Our target is an AsnC family transcriptional regulator from Bacteroidota, or possibly one domain of it. Its sequence is: MENLDEVDLKLLKILHNNSNFTVKELAKQVNLSASPVFERLKRLEKNGYIKKYIAILDAEKLHQGFIVFCNIKLKKHDRTIGNQFVADIMEIDEVVECYNTSGDFDFLLKVYARNMKHYQDFVFNKLGGVKSIGSTHSTFVMTEIKNTYGIGII

We start from a 92-residue minibinder: DINPVFVRLLIELLELLRKAREAGNEEDVQKALEMFAQLLDLTPEQQRKAESEILDLVDEGVDLDFDKDEESRKKARKAVEKAVKIAEKAKQ

In silico complex, binder last:
């Protein structure tokens, strides 16, 4: 947006890649003293350019690295059915992303599971409990080549 | 009677295995075989016993588009039945 200057964009790029820097360390990287960098960071947070800070977890080390993209087709094209689907999905921990998509399917889910057996159980028991679902199609992730966990700041 | 969820997942795995096999992507072939073994409750030894027969099954070039029409659905069910029988044989 027009209210961001080059220093603001550089700070956002640094933080998006690694937020474990002190204000002093960030100031060094942008050739400023700590006070103006602190003020910029507070403004970026207040104005919503930085929504929140989270840790990125290693799913493989947590034994939850089985990734599947699950396409969903609802039983009916109906706003009530769609709203019920969304409400149900919000309660399912294995589903970390849910998108309303164009094309032959209605929603795309990103699912983390422990392994193929857990995924089978998830589809049968968790998705099986979502009555609005008409059919599913699973696309298994063989290798995660690139995931920046956000946007590429250009 | 086989669970419809299991049938669909097995079809999707057989399709994955066929594509990886055709591409010569041996790493993906091995990953798909491990997923197959997990779905069918095979131990690593039982997986090795079933491996060549499962690969022969997908090498027959069966197009497994379960949702296309009734003929494709029938072909997919036959492929699933063969895969299950191969796994049962490996468990003996």
């Amino acid at each position: 947006m027009e209210n961001l200057d080059e220093v603001d964009l550089k700070l956002l790029k640094i933080l998006h890649n690694n937020s474990n820097f002190t204000v002093k360390e960030l100031a060094k990287q942008v050739n400023l003293s700590a006070s103006p960098v602190f003020e910029r960071l507070k403004r970026l947070e207040k104005n919503g350019y930085i929504k929140k800070y989270i840790a990125i977890l290693d799913a493989e080390k947590l034994h939850q690295g089985f990734i599947v993209f699950c396409n969903i087709k609802l039983k009916k094209h109906d706003r009530t059915i769609g709203n019920q689907f969304v409400a149900d999905i919000m309660e399912i921990d294995e589903v970390v992303e849910c998108y309303n998509t164009s094309g032959d399917f209605d929603f795309l889910l990103k699912v983390y599971a422990r392994n193929m057996k857990h995924y089978q159980d998830f589809v049968f028991n968790k998705l099986g409990g979502v009555k609005s679902i008409g059919s599913t199609h699973s696309t298994f992730v063989m290798t995660e080549i690139k995931n920046t966990y956000g946007i590429g700041i250009i | 009677d086989i669970n419809p969820v299991f049938v669909r997942l097995l079809i999707e795995l057989l399709e994955l295995l066929r594509k990886a096999r055709e591409a010569g992507n041996e790493e993906d072939v091995q990953k798909a075989l491990e997923m197959f073994a997990q779905l069918l409750d095979l131990t690593p030894e039982q997986q090795r016993k079933a491996e060549s027969e499962i690969l022969d099954l997908v090498d027959e070039g069966v197009d497994l588009d379960f949702d296309k029409d009734e003929e494709s659905r029938k072909k997919a069910r036959k492929a699933v039945e063969k895969a299950v029988k191969i796994a049962e044989k490996a468990k003996q």

The site spans a helical stretch of the target, from M116 to F124, and a strand running from T136 through F140 into a loop at M142 and T143. The binder meets it mainly with its first two helices. Every structure and binding effect here is computed rather than measured. We compare each mutant with the parent, meaning the best design so far.

We begin with R8E/E12S/L13F, which the model says weakens the interface. On binder helix 1, S12 keeps the hydrogen bond to the backbone of target S138, and position 8 stays peripheral. But where L13 rests against target M116 and F140, phenylalanine only grazes F140, so the ring may fit poorly.

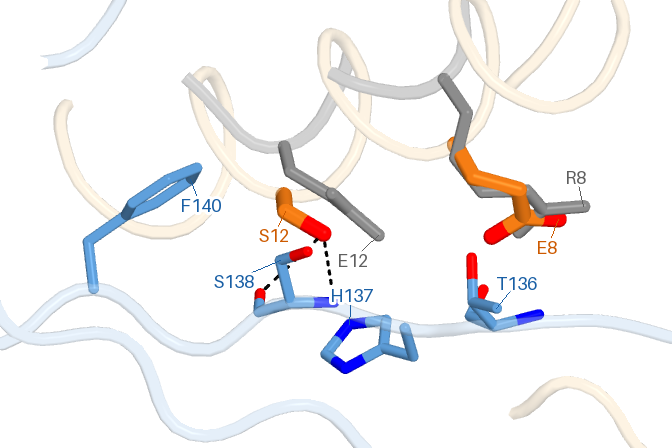
Here are E12S and R8E near target T136, H137, S138 and F140, with old side chains gray, new ones orange and target residues blue. Here and below, any dashes link polar atoms that lie close in one sampled model; the text goes by what most predictions agree on, which may be fewer bonds.

With F6S/Q38F/L39S, the complex is predicted to form far less readily. In the parent's helix 2, Q38 hydrogen-bonds to the backbone of target M116, and L39 lies against M116 and Q120. The mutant has no reliable placement, but phenylalanine cannot make that bond, and serine offers little nonpolar surface.

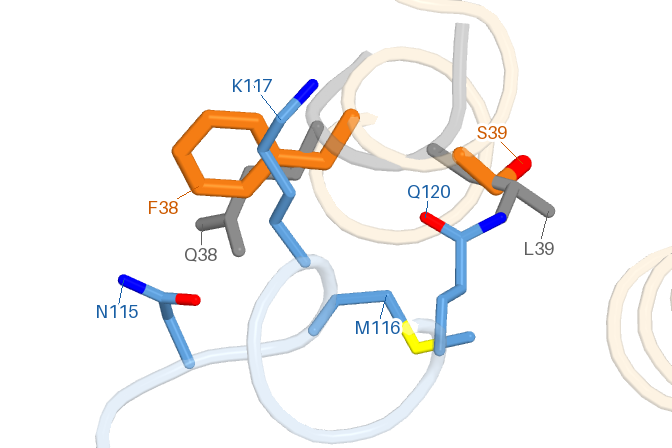
Q38F and L39S appear beside target N115, M116, K117 and Q120.

Modelled engagement of the target by L16M/K31T/Q38I wanes sharply, leaving no dependable bound structure. The parent's K31 and Q38 bond to the target backbone at M142 and M116. Threonine is probably too short and isoleucine has no polar group, though we cannot separate their effects from that of L16M.

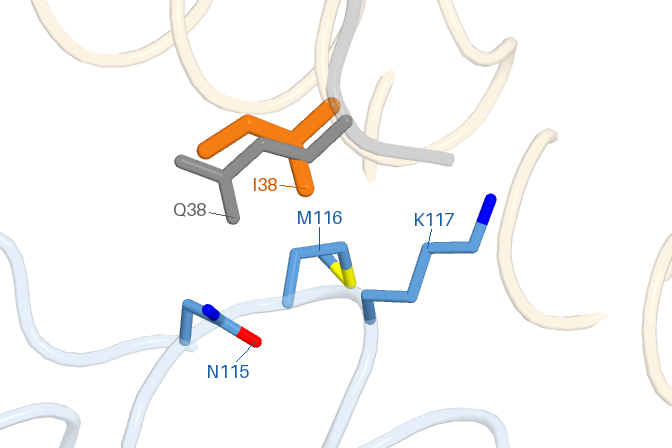
Q38I is shown with target N115, M116 and K117.

Under K31Y/M35K/Q38I, the interface is expected to become far weaker, and its geometry is uncertain. Both of those backbone-bonding residues change again. So does binder M35, which nestles among target F66, M116 and F140, a greasy spot where burying a charge is likely costly.

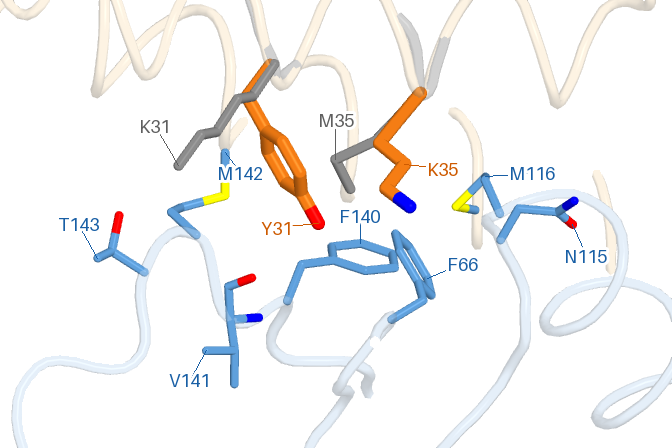
M35K and K31Y are laid onto the parent's pose, near target F66, M116, F140, M142 and T143.

V5A/R8L/D28G is a weaker predicted binder than the parent. Binder V5 sits against target V123 and F124, whereas alanine just brushes V123. Glycine likewise gives up most of position 28's contact with target M142. The smaller residues plausibly leave both ends of the site less well covered.

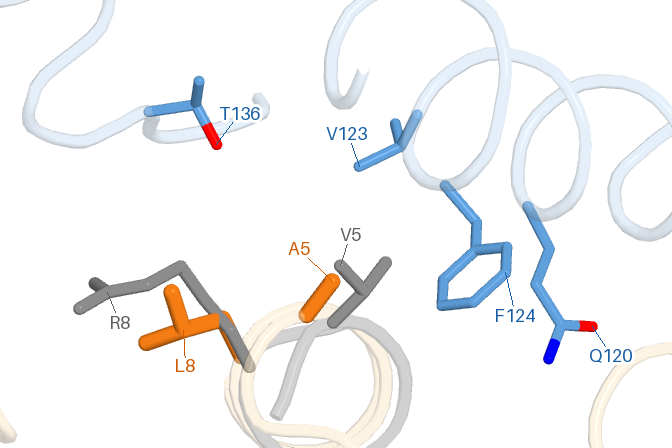
V5A and R8L appear with target Q120, V123, F124 and T136.

Computed binding by L9V/L13Y/K31I trails far behind the parent's. Binder L9 reaches target M116, Y119 and Q120, with L13 alongside. Shortening one and enlarging the other may spoil that fit, while isoleucine cannot supply K31's hydrogen bonds. Without a trustworthy mutant complex, this remains an inference.

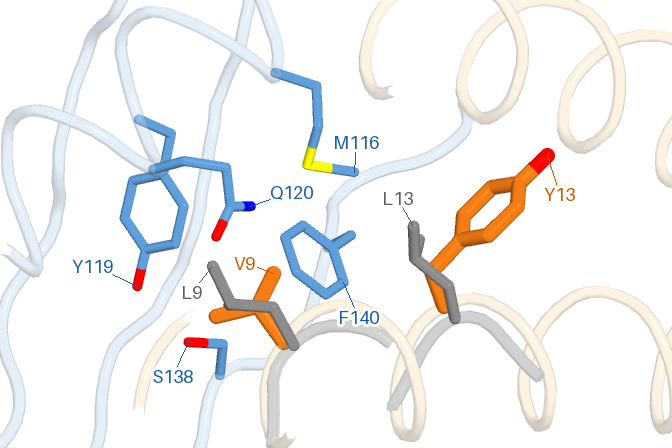
L9V and L13Y are drawn among target M116, Y119, Q120, S138 and F140.

The model says F6L/D28L/D41E weakens the interface. Binder L6 still skims target Q120, L28 meets M142, and E41 keeps the salt bridge to K117. Elsewhere, binder L16 loses contact with target F140, but the contacts offer no clear explanation.

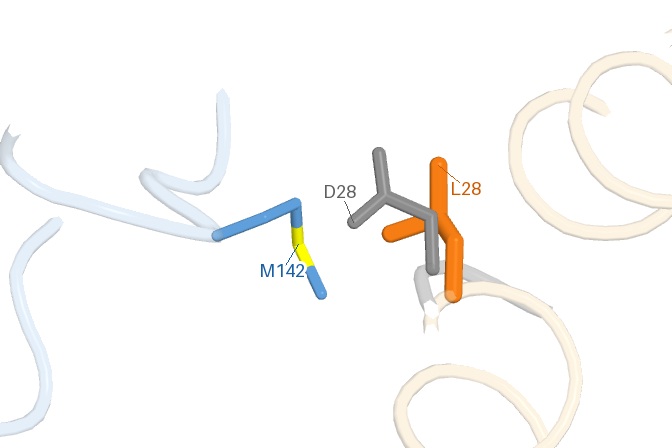
D28L sits beside target M142.

With F6L/E12D/F66E, the complex is predicted to form more readily, and this becomes our parent. The shorter D12 keeps glutamate's contacts with target H137 and S138, including the backbone hydrogen bond. L6 remains marginal, and the binder's own position 66, in a loop, has no lasting target contact before or after. The contacts don't tell us which mutation helps.

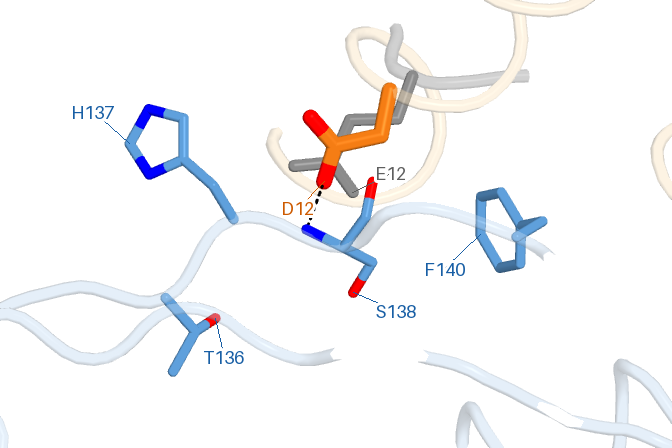
E12D is shown against target T136, H137, S138 and F140.

Predicted engagement by K31M/Q38W wanes relative to this new parent. Methionine still touches target M142, and tryptophan spreads across target N115, M116 and K117. Yet both hydrogen bonds to the backbone disappear, suggesting that added bulk does not make up for well-placed polar groups.

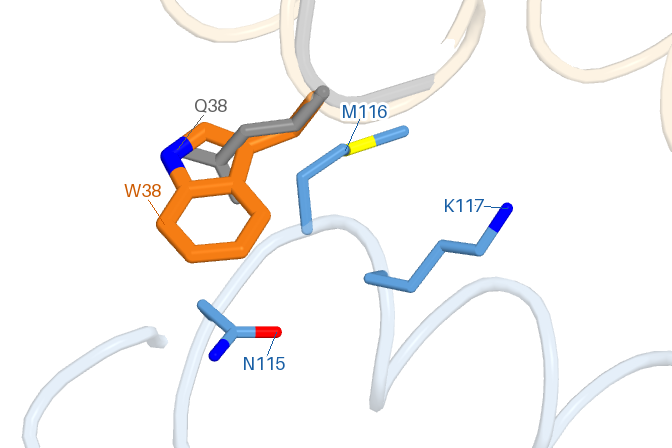
Q38W appears alongside target N115, M116 and K117.

Under L9R/M35R/L39I, the interface is expected to become much weaker, with no convincing bound arrangement. All three original side chains touch target M116. Introducing two arginines probably disrupts this hydrophobic cluster, since their charged ends prefer water or polar partners.

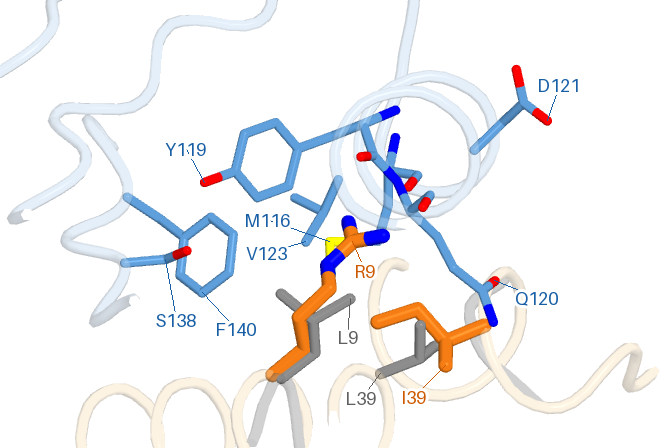
L9R and L39I are laid onto the parent's pose, near target M116, Y119, Q120 and V123.

V5I/D12H/D41W is a far weaker predicted binder than the parent. I5 and H12 preserve their predecessors' contacts, but in the loop after helix 2, W41 merely leans on target K117 where aspartate forms a salt bridge. Binder R8 also loses its packing with target H137, as does L9 with M116. Any of these losses may contribute.

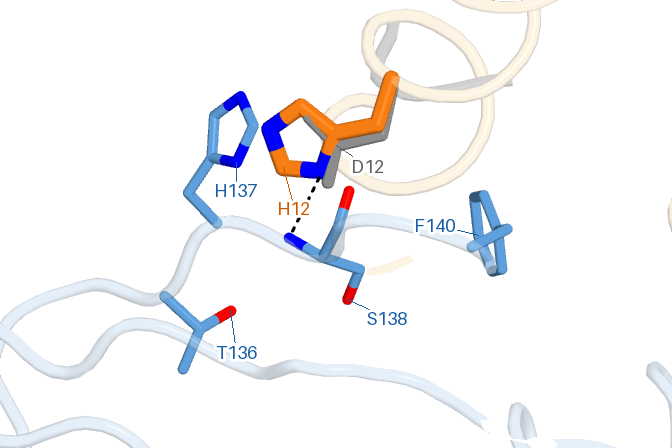
D12H is drawn with target T136, H137, S138 and F140.

Computed binding by N3D/D28N/D67F trails the parent's. Binder positions 3 and 28 stay against target F124 and M142, respectively, while loop residue 67 trades a hydrogen bond to target H137 for simple packing. That trade may be costly, as may a new charge beside the F124 ring.

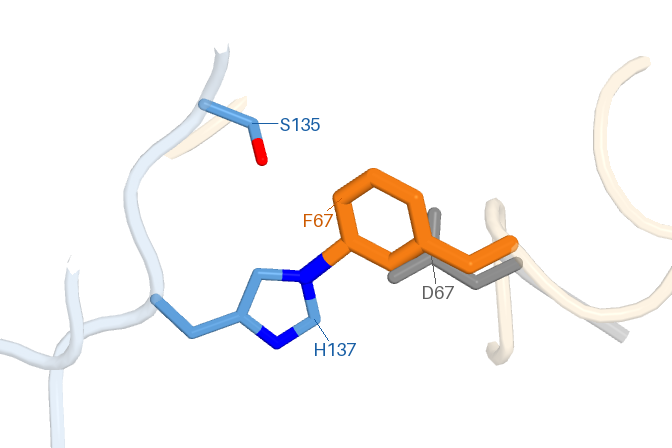
D67F appears near target S135 and H137.

The model says L16Y/D28Y/D41E weakens the interface. Binder Y28 adds a hydrogen bond to target T143, and E41 retains the salt bridge. However, position 16 loses target F140, and K31 no longer lies against target M142. Two tyrosines may crowd this corner.

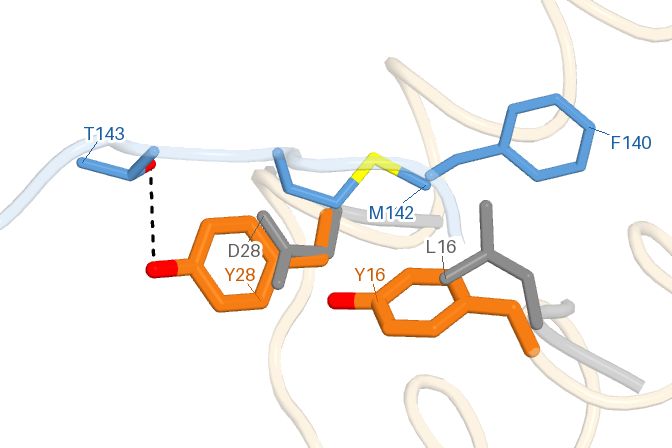
D28Y and L16Y are shown around target F140, M142 and T143.

With L16A/R18Q, the complex is predicted to form more readily, so we carry both helix 1 mutations forward. Alanine gives up leucine's contacts with target F140 and M142, and position 18 has no consistent contact either way. Meanwhile, binder D12 picks up target F140, and K31 gains a hydrogen bond to target T143. Perhaps the smaller residue lets its neighbors settle, though R18Q could also matter.

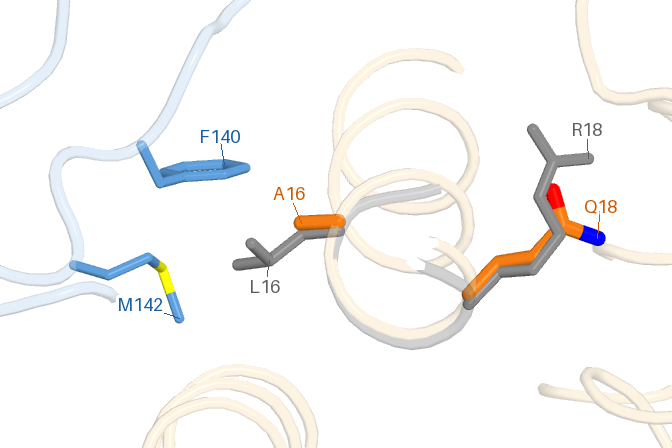
L16A and R18Q appear with target F140 and M142.

Modelled engagement by N3Q/R8P/L9I wanes. Binder Q3 leaves target F124, P8 abandons T136 and H137, and I9 exchanges M116 and Y119 for V123. Proline may also distort helix 1. Elsewhere, binder E15 replaces D67 as the hydrogen-bond partner of target H137, and L6 and L13 gain packing while D12 loses some, but the gains apparently fall short.

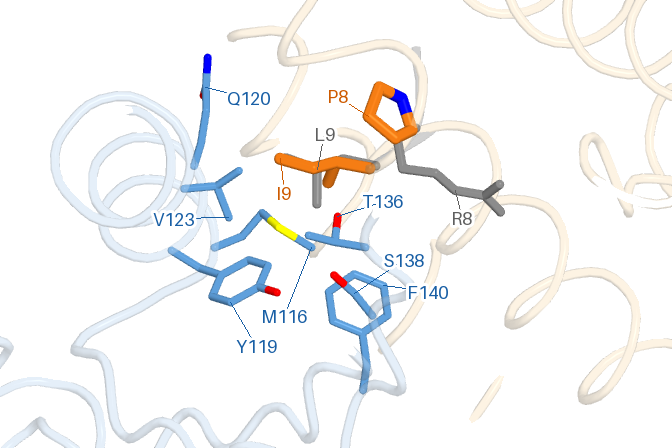
L9I and R8P are drawn near target M116, Y119, Q120, V123 and T136.

Under D28N/K49R/S72T, the interface is expected to stay about as strong, and we keep the parent. N28 still meets target M142, while the mutations in helices 3 and 4 make no sustained target contact. This hints that N3D or D67F, rather than D28N, explains the earlier setback.

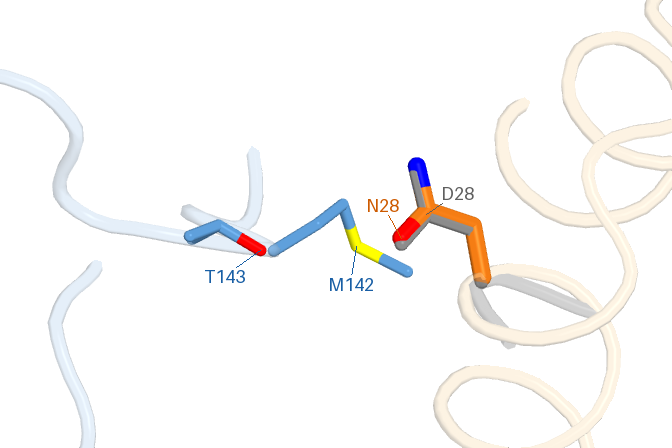
D28N is shown beside target M142 and T143.

Our best design therefore carries F6L/E12D/L16A/R18Q/F66E, and is predicted to bind far better than the start, with a confidently modelled interface: DINPVLVRLLIDLLEALQKAREAGNEEDVQKALEMFAQLLDLTPEQQRKAESEILDLVDEGVDLDEDKDEESRKKARKAVEKAVKIAEKAKQ

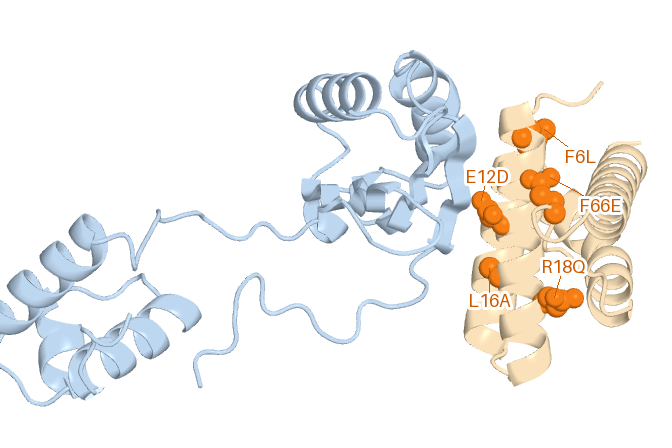
The whole complex has the target in pale blue and the binder in pale orange, with side chains changed from the start as orange spheres.

So what does this target want? Because the mutations come in groups, lessons about single positions are inferences. The predictions favor a hydrophobic center, with binder L9, L13, M35 and L39 covering the patch around target M116 and F140, and V5 covering V123 and F124.

Around it, they favor polar side chains that reach the target's backbone: binder D12 to S138, K31 to M142 and Q38 to M116. The best design also pairs an acid at binder position 41 with target K117, keeps R8 and D67 near target H137, and has a small residue at 16. The predictions disfavor mutants that put charges or large rings in the center, crowd target M142, place proline in helix 1, or exchange those hydrogen bonds and the salt bridge for bulk.